User: The target is UPF0235 protein SLG_03290 from Alphaproteobacteria: MPVRRDGADLMLAVRLTPRAARERIGSTFADAHGQRWLQVSVTAPPDKGRANAALIALLARRLRLPQSSILLETGDTNRLKRLRLTGADPGAEESLRDIAGQERSTA

The starting antibody Fv, numbered sequentially along each chain, is: VH: QVQLVQSGAEVKKPGASVKVSCKAFGYTFTDYLIHWVRQAPGQGLEWVGWIVPDNGNTNYAQKFQGRVTMTRDTSISTAYMELSRLRSDDTAVYYCARHAPSGIFFDIWGQGTMVTVSS VL: DIQMTQSPSSVSASVGDRVTIACRASESISKDLNWYQQRPGKAPQLLIYAASNLASGVPSRFSGSGSGTDFTLTINSLQPEDFATYYCQQTYKKPTTFGGGTKLEIK

Predicted complex (target, then binder):
Amino acid sequence: MPVRRDGADLMLAVRLTPRAARERIGSTFADAHGQRWLQVSVTAPPDKGRANAALIALLARRLRLPQSSILLETGDTNRLKRLRLTGADPGAEESLRDIAGQERSTA
Amino acid sequence: QVQLVQSGAEVKKPGASVKVSCKAFGYTFTDYLIHWVRQAPGQGLEWVGWIVPDNGNTNYAQKFQGRVTMTRDTSISTAYMELSRLRSDDTAVYYCARHAPSGIFFDIWGQGTMVTVSS
Amino acid sequence: DIQMTQSPSSVSASVGDRVTIACRASESISKDLNWYQQRPGKAPQLLIYAASNLASGVPSRFSGSGSGTDFTLTINSLQPEDFATYYCQQTYKKPTTFGGGTKLEIK
């Protein structure tokens, strides 16, 4: 699961693909260490924080959260990012876990 | 004209508390995080914690957990940091700094507030 | 916590010189490194973010490079206003941590 609770906050692990043909919240995958990552694509380019801003905006819309409550905690220039969703209520947590529990076969 | 303006210097005795203010100008206060960073005389920079002005959520460095409280008043675009049970090694300049959520850097800093703790 | 080590701790140079300041992380931080300039008696100011991107208004004589554990700030054609202390900051992992600083003195 790429989502975990940290007190009042949720932590989300994302692999971001910039310059994609369309915005998409995709499947979850496991890396070699067993960490799960939610795949997200945005159309924005990666430079000047544009892809990061597009990621935050997409998640805010999908989860019905204020953009200012979603923080990039690590991975400013890395496609592997960790986000903190500050004060996320149980409804937002349920929605995110439903999205992240949907795994697509790549084989 | 984006700026952060902090309250004036404070002199305190050990065991007391101090509350430093940080007023934002020229931008939407609730759109950005406020961090607090301190600098002991002749020393480097040490992160204290952050507050999300929109919802009041905070995160503190382990070293300060239990002694620091960060708050804000969105009606006057002001963030506060209160540090209790002061010790002489809390003597430092305390800065507030703005952080945009889509990046991880502090683009605007307050002028700093000198807090001197002496017996 | 990720430890950031700067070298040298101080350097003296003349106007017009090229100066190089190093920052080393105790573990890989990708390119999640910022540089700040602090003039005497003033607050730090953002100089470079994400290892190599100049902040708005920063002169082109400043440049940053590096990835992983080893990073460099370079000042070409040193000017009198560059007398300051320079700090690196890693933003890869909480808590964010700073280097000990490099004091640049003009001869």

Reply: Every structure and binding outcome here is computed, not measured.

User: The first candidate has aspartate in place of heavy Leu33 in CDR-H1 and isoleucine in place of heavy Val52 in CDR-H2. What happens?

Reply: The original residues rest on target Leu71 and Thr86, respectively. Predicted binding is reduced, and no reliable pose emerges. A charge beside hydrophobic Leu71 may be costly, but either substitution could be responsible.

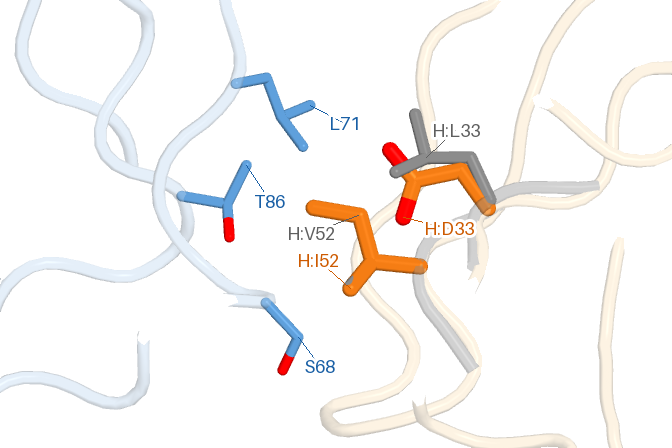
Heavy Asp33 and Ile52 are overlaid on the earlier pose near target Ser68, Leu71 and Thr86, with old side chains gray, new ones orange and target residues blue. Dashes in these pictures mark polar contacts in a single prediction; the description keeps to bonds found in a majority of the models.

User: What about tyrosine in place of heavy Ile104, which lies in CDR-H3 against target Leu72 and Asp76?

Reply: It scores below the starting design and cannot be placed with confidence. The ring may be too bulky.

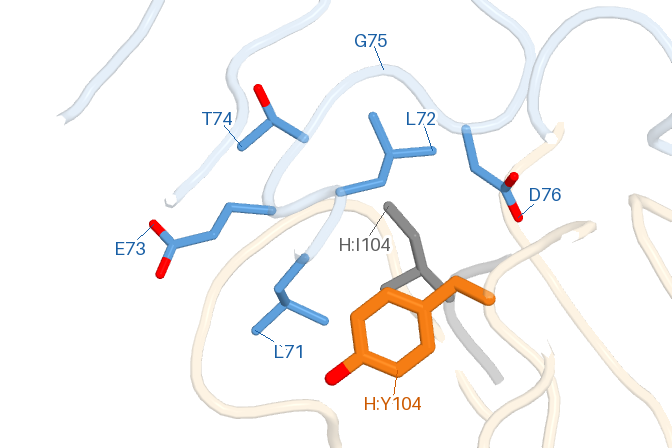
Tyrosine replaces heavy Ile104 near target Leu71 through Asp76.

User: And arginine in place of neighboring heavy Gly103, which only grazes target Asp76?

Reply: Predicted binding is greatly improved, making this the template for further substitutions. Arginine forms a salt bridge with Asp76, rests on target Gly49 and hydrogen-bonds to the target Lys48 backbone. Heavy Ile104 adds a backbone hydrogen bond to Asp76. Pairing that acid with a long, positive side chain probably explains the gain.

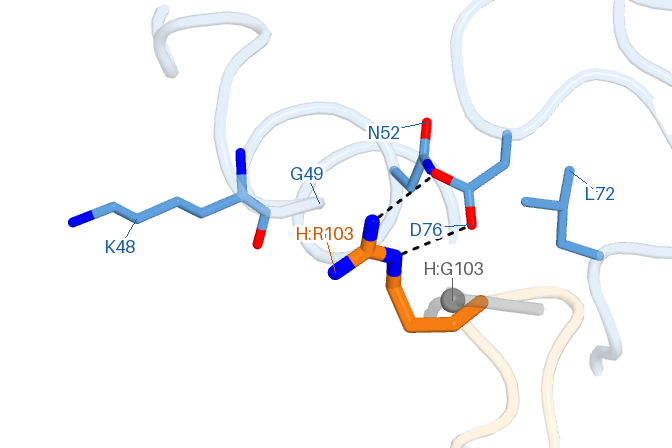
Arginine replaces heavy Gly103 near target Lys48, Gly49 and Asp76.

User: Next come serine in place of heavy Thr30 in CDR-H1 and arginine in place of heavy Ile104.

Reply: Thr30 bonds through its backbone to target Ser68, while Ile104 contacts target Leu72 and Asp76. This candidate is a poorer predicted binder. Serine keeps its bond, but arginine leaves Asp76 for the backbone of target Leu72 and Glu73, and light Asp32 loses contact with target Thr74. That rearrangement may be the cost, though neither substitution is isolated.

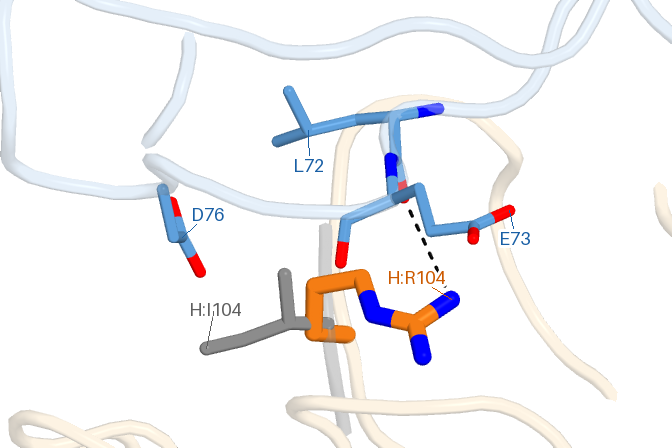
Arginine replaces heavy Ile104 near target Leu72, Glu73 and Asp76.

User: Heavy Ser102 in CDR-H3 touches target Asn52 and Ala53, its backbone bonding to Asn52. What does asparagine do in its place?

Reply: It is predicted to boost binding and joins the template. Those contacts persist, and the longer amide adds a hydrogen bond to the target Gly49 backbone, the likely benefit.

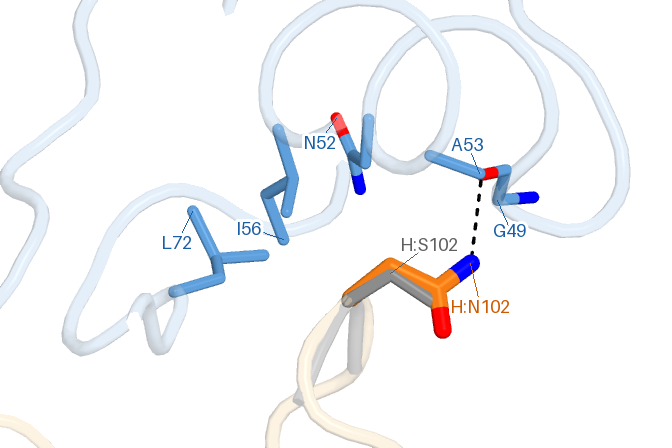
Asparagine replaces heavy Ser102 near target Gly49, Asn52 and Ala53.

User: How about leucine in place of that Asn102, with tyrosine in place of heavy Val52, now against target Ser68?

Reply: Predicted binding is sharply reduced, with no dependable pose. Losing the amide's bond or crowding in a ring could each contribute.

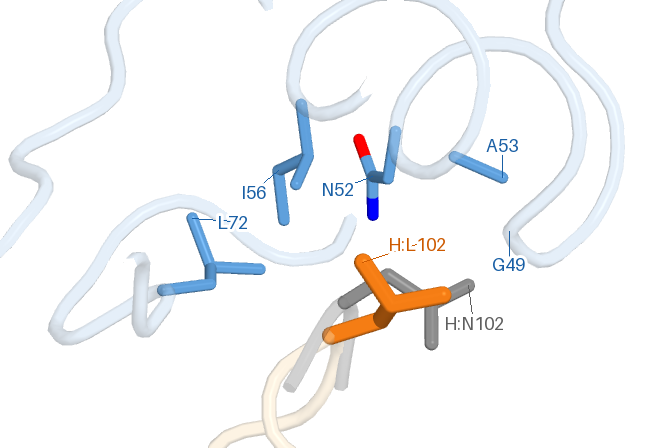
Leucine replaces heavy Asn102 near target Gly49, Asn52 and Ala53.

User: What about arginine in place of light Tyr49, a framework residue leaning on target Asp76?

Reply: This scores below the template. Arginine finds no lasting partner, heavy Ile104 loses its bond to Asp76, and light Asp32 releases target Thr74 and Gly75. The substitution seems to unsettle neighboring contacts despite offering a complementary charge.

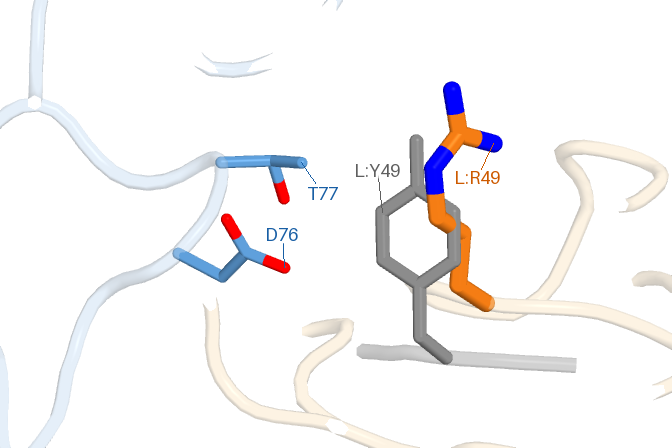
Arginine replaces light Tyr49 near target Asp76 and Thr77.

User: Consider arginine in place of heavy His99 in CDR-H3, plus glutamate in place of light Asp32 in CDR-L1.

Reply: His99 has no consistent contact, while Asp32 touches target Thr74 and bonds to the target Gly75 backbone. The pair gives a better predicted binder and becomes the template. Arg99 hydrogen-bonds to the target Leu72 backbone, and Glu32 keeps the Gly75 bond. Heavy Ile104 takes over the Thr74 contact, while heavy Pro101 slips off target Leu71. Arginine's reach plausibly helps, but the two effects cannot be separated.

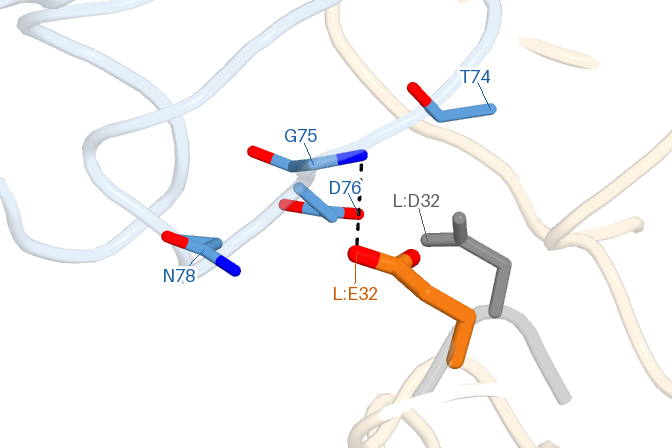
Glutamate replaces light Asp32 near target Thr74, Gly75 and Asp76.

User: And serine in place of heavy Asn102, with leucine in place of heavy Ile104?

Reply: Asn102 bonds to target Gly49, and Ile104 lies along target Leu72 through Asp76. Predicted binding is essentially unchanged, so the template stays. Their bonds to Gly49 and Asp76 disappear, but leucine keeps most of the packing. New bonds from heavy Asn55 to target Thr86 and heavy Arg103 to target Lys48 may compensate.

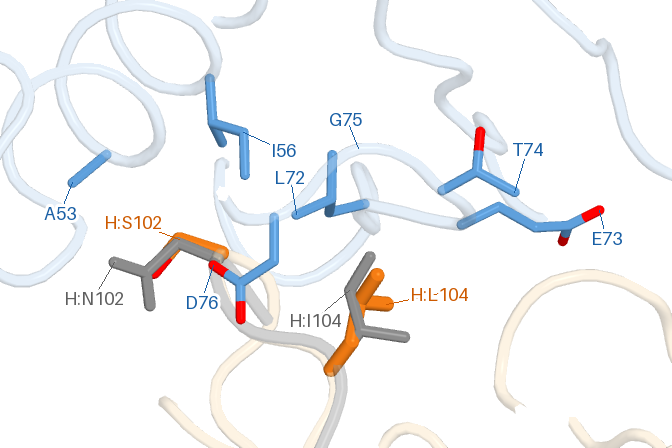
Heavy Ser102 and Leu104 replace asparagine and isoleucine near target Ala53 and Leu72 through Asp76.

User: What of leucine in place of heavy Asn57 in CDR-H2, which touches and hydrogen-bonds to target Thr86?

Reply: It scores about level and is not kept. Leucine preserves the packing while heavy Asn55 bonds to Thr86, perhaps an even trade.

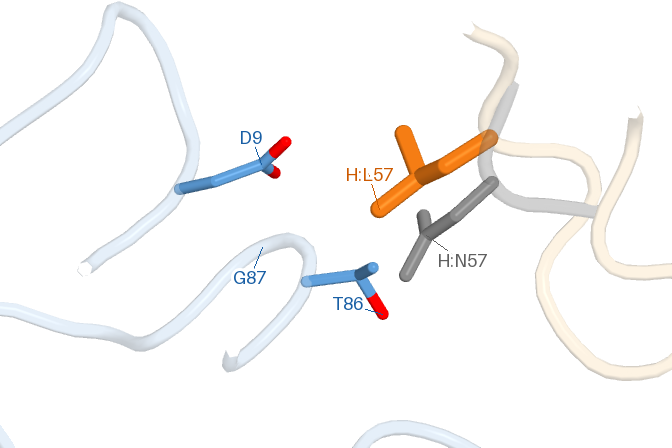
Leucine replaces heavy Asn57 near target Asp9, Thr86 and Gly87.

User: Suppose the only substitution is leucine in place of heavy Asn102, the partner of target Gly49.

Reply: That is a far poorer predicted binder. Leucine fits against target Gly49, Asn52 and Ala53 but loses the Gly49 hydrogen bond. Since serine also lacks that bond and is tolerated, the larger problem is probably hydrophobic bulk in a polar spot.

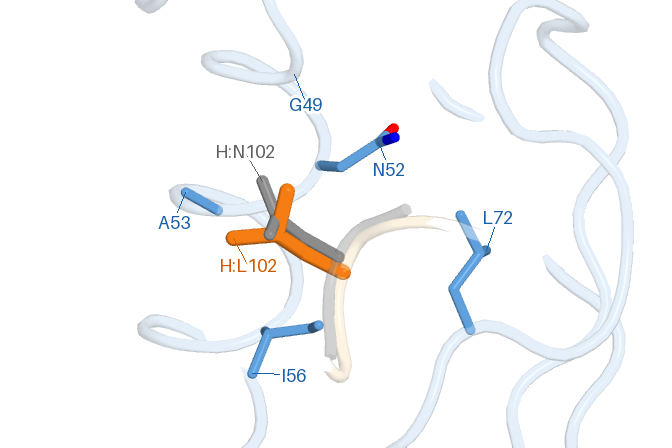
Leucine stands in for heavy Asn102 beside target Gly49, Asn52 and Ala53.

User: How do serine in place of heavy Asp54 in CDR-H2 and phenylalanine in place of heavy Arg99 fare?

Reply: The old residues bond to target Ser68 and the target Leu72 backbone, respectively. The candidate scores far below the template. Serine retains its bond, but phenylalanine merely brushes Leu72, and heavy Ile104 loses its contact with target Thr74 and bond to target Asp76. This suggests, without proving, that losing arginine matters more.

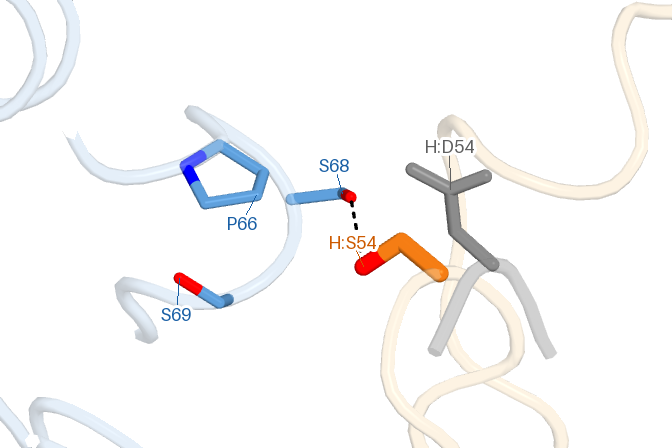
Serine replaces heavy Asp54 near target Pro66, Ser68 and Ser69.

User: And phenylalanine in place of light Tyr92 in CDR-L3, which skims target Thr74?

Reply: Predicted binding is about unchanged, and the template stands. The contact remains marginal, so the hydroxyl appears dispensable.

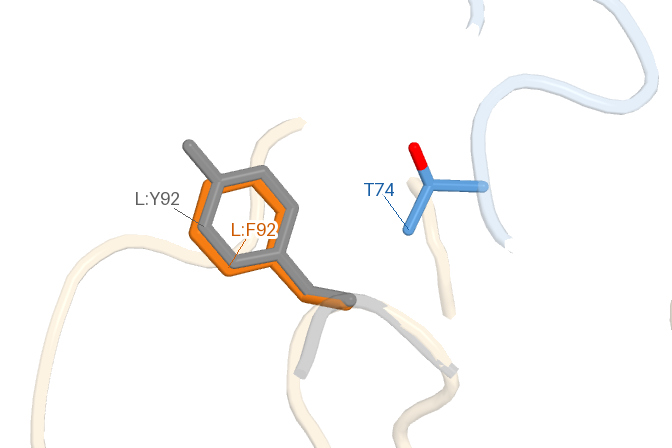
Phenylalanine replaces light Tyr92 near target Thr74.

User: What about asparagine in place of heavy Arg103, which touches target Gly49 and pairs with target Asp76?

Reply: It is predicted to diminish binding. Asparagine hardly reaches target Leu72 or Asp76, and both the salt bridge and heavy Ile104's backbone bond vanish. Length and charge probably both matter here.

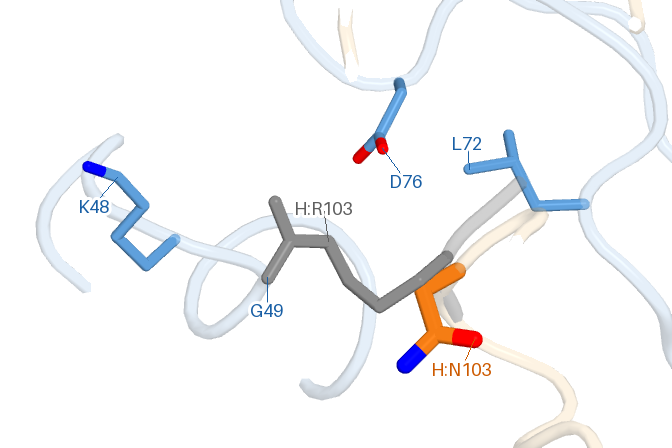
Asparagine replaces heavy Arg103 near target Gly49, Leu72 and Asp76.

User: Next are serine in place of heavy Trp50 in CDR-H2 and arginine in place of light Ser30 in CDR-L1.

Reply: Trp50 covers target Leu71, Arg84 and Thr86, whereas Ser30 just brushes target Asn78. Predicted binding is greatly reduced. Neither new residue holds a contact, and the antibody sits differently. Losing the broad ring is the likelier cause, although arginine may contribute.

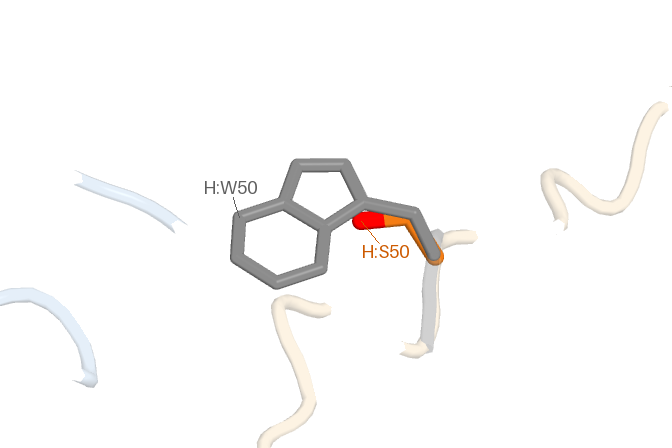
Serine replaces heavy Trp50, with the old binder overlaid on the new pose.

User: How about valine in place of light Tyr49, which now only grazes target Thr77?

Reply: It scores about the same and is not adopted. Valine scarcely meets target Asp76, while light Glu32 gains contact with target Gly75 and a bond to the Asp76 backbone. The ring seems unnecessary in this template.

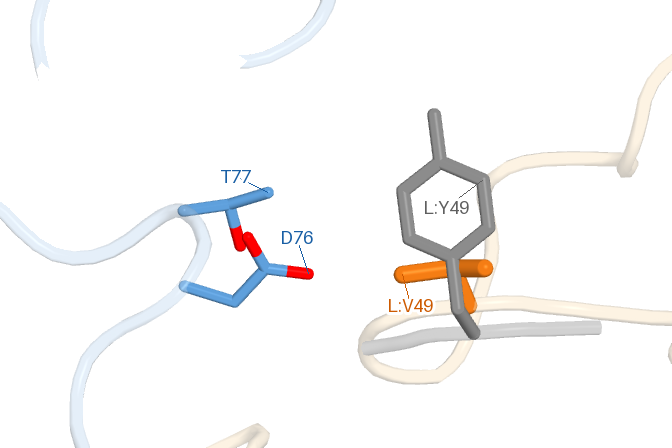
Valine replaces light Tyr49 near target Asp76 and Thr77.

User: And histidine in place of heavy Val52, currently against target Leu71?

Reply: This is a comparable predicted binder, so valine stays. Histidine rests on target Ser68, which heavy Asn55 now bonds to. These gains may offset packing lost by heavy Trp50 and Asn57 around target Arg84 and Thr86.

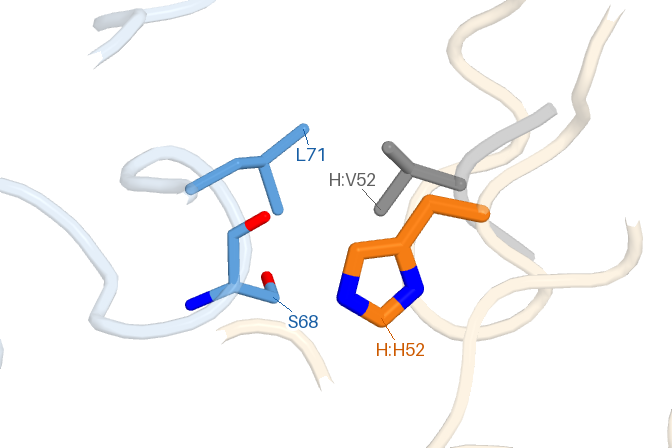
Histidine replaces heavy Val52 near target Ser68 and Leu71.

User: What about tyrosine in place of light Lys94 in CDR-L3, close to the similarly charged target Arg84?

Reply: Predicted binding is roughly unchanged, and lysine stays. Tyrosine removes the like-charge pairing and meets target Glu73, but heavy Ile104 loses contact with target Thr74, possibly cancelling any benefit.

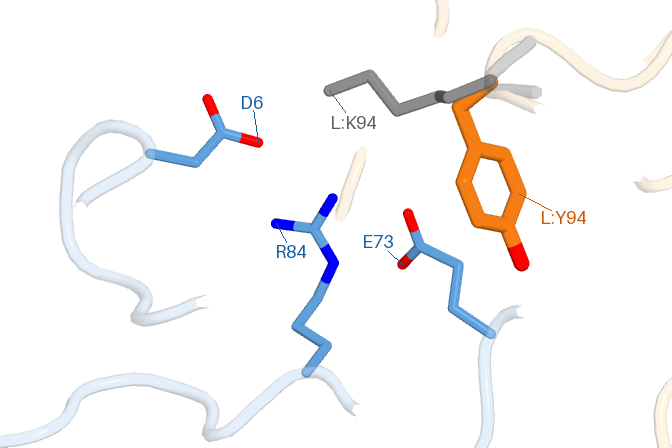
Tyrosine replaces light Lys94 near target Asp6, Glu73 and Arg84.

User: Which design is best overall, and what does this target want?

Reply: The best carries heavy Arg99, Asn102 and Arg103 with light Glu32. It is a far better predicted binder than the start, with a confidently modelled interface: VH: QVQLVQSGAEVKKPGASVKVSCKAFGYTFTDYLIHWVRQAPGQGLEWVGWIVPDNGNTNYAQKFQGRVTMTRDTSISTAYMELSRLRSDDTAVYYCARRAPNRIFFDIWGQGTMVTVSS VL: DIQMTQSPSSVSASVGDRVTIACRASESISKELNWYQQRPGKAPQLLIYAASNLASGVPSRFSGSGSGTDFTLTINSLQPEDFATYYCQQTYKKPTTFGGGTKLEIK

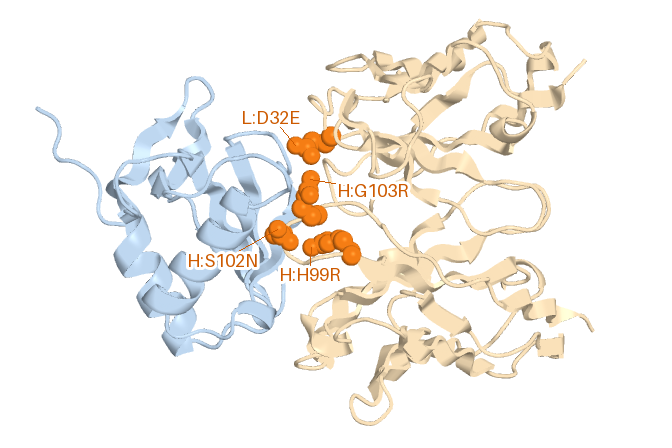
The final complex shows the target in pale blue, the binder in pale orange and the substituted side chains as orange spheres.

The predictions favor a CDR-H3 that grips exposed target backbone and target Asp76. On the heavy chain, that means arginine at 103 for the salt bridge, a small polar residue at 102, preferably asparagine, and a branched hydrophobic one at 104. Heavy Arg99 and Pro101 bond to the target Leu72 backbone, and light Glu32 to that of target Gly75. Heavy Leu33 and Trp50 cover target Leu71, although the case for them, as for Arg99 and Glu32, rests on paired substitutions.

Heavy 57 and light 92 and 94 appear more forgiving. The predictions argue against leucine at heavy 102, a short neutral residue at heavy 103, tyrosine or probably arginine at heavy 104, and arginine at light 49.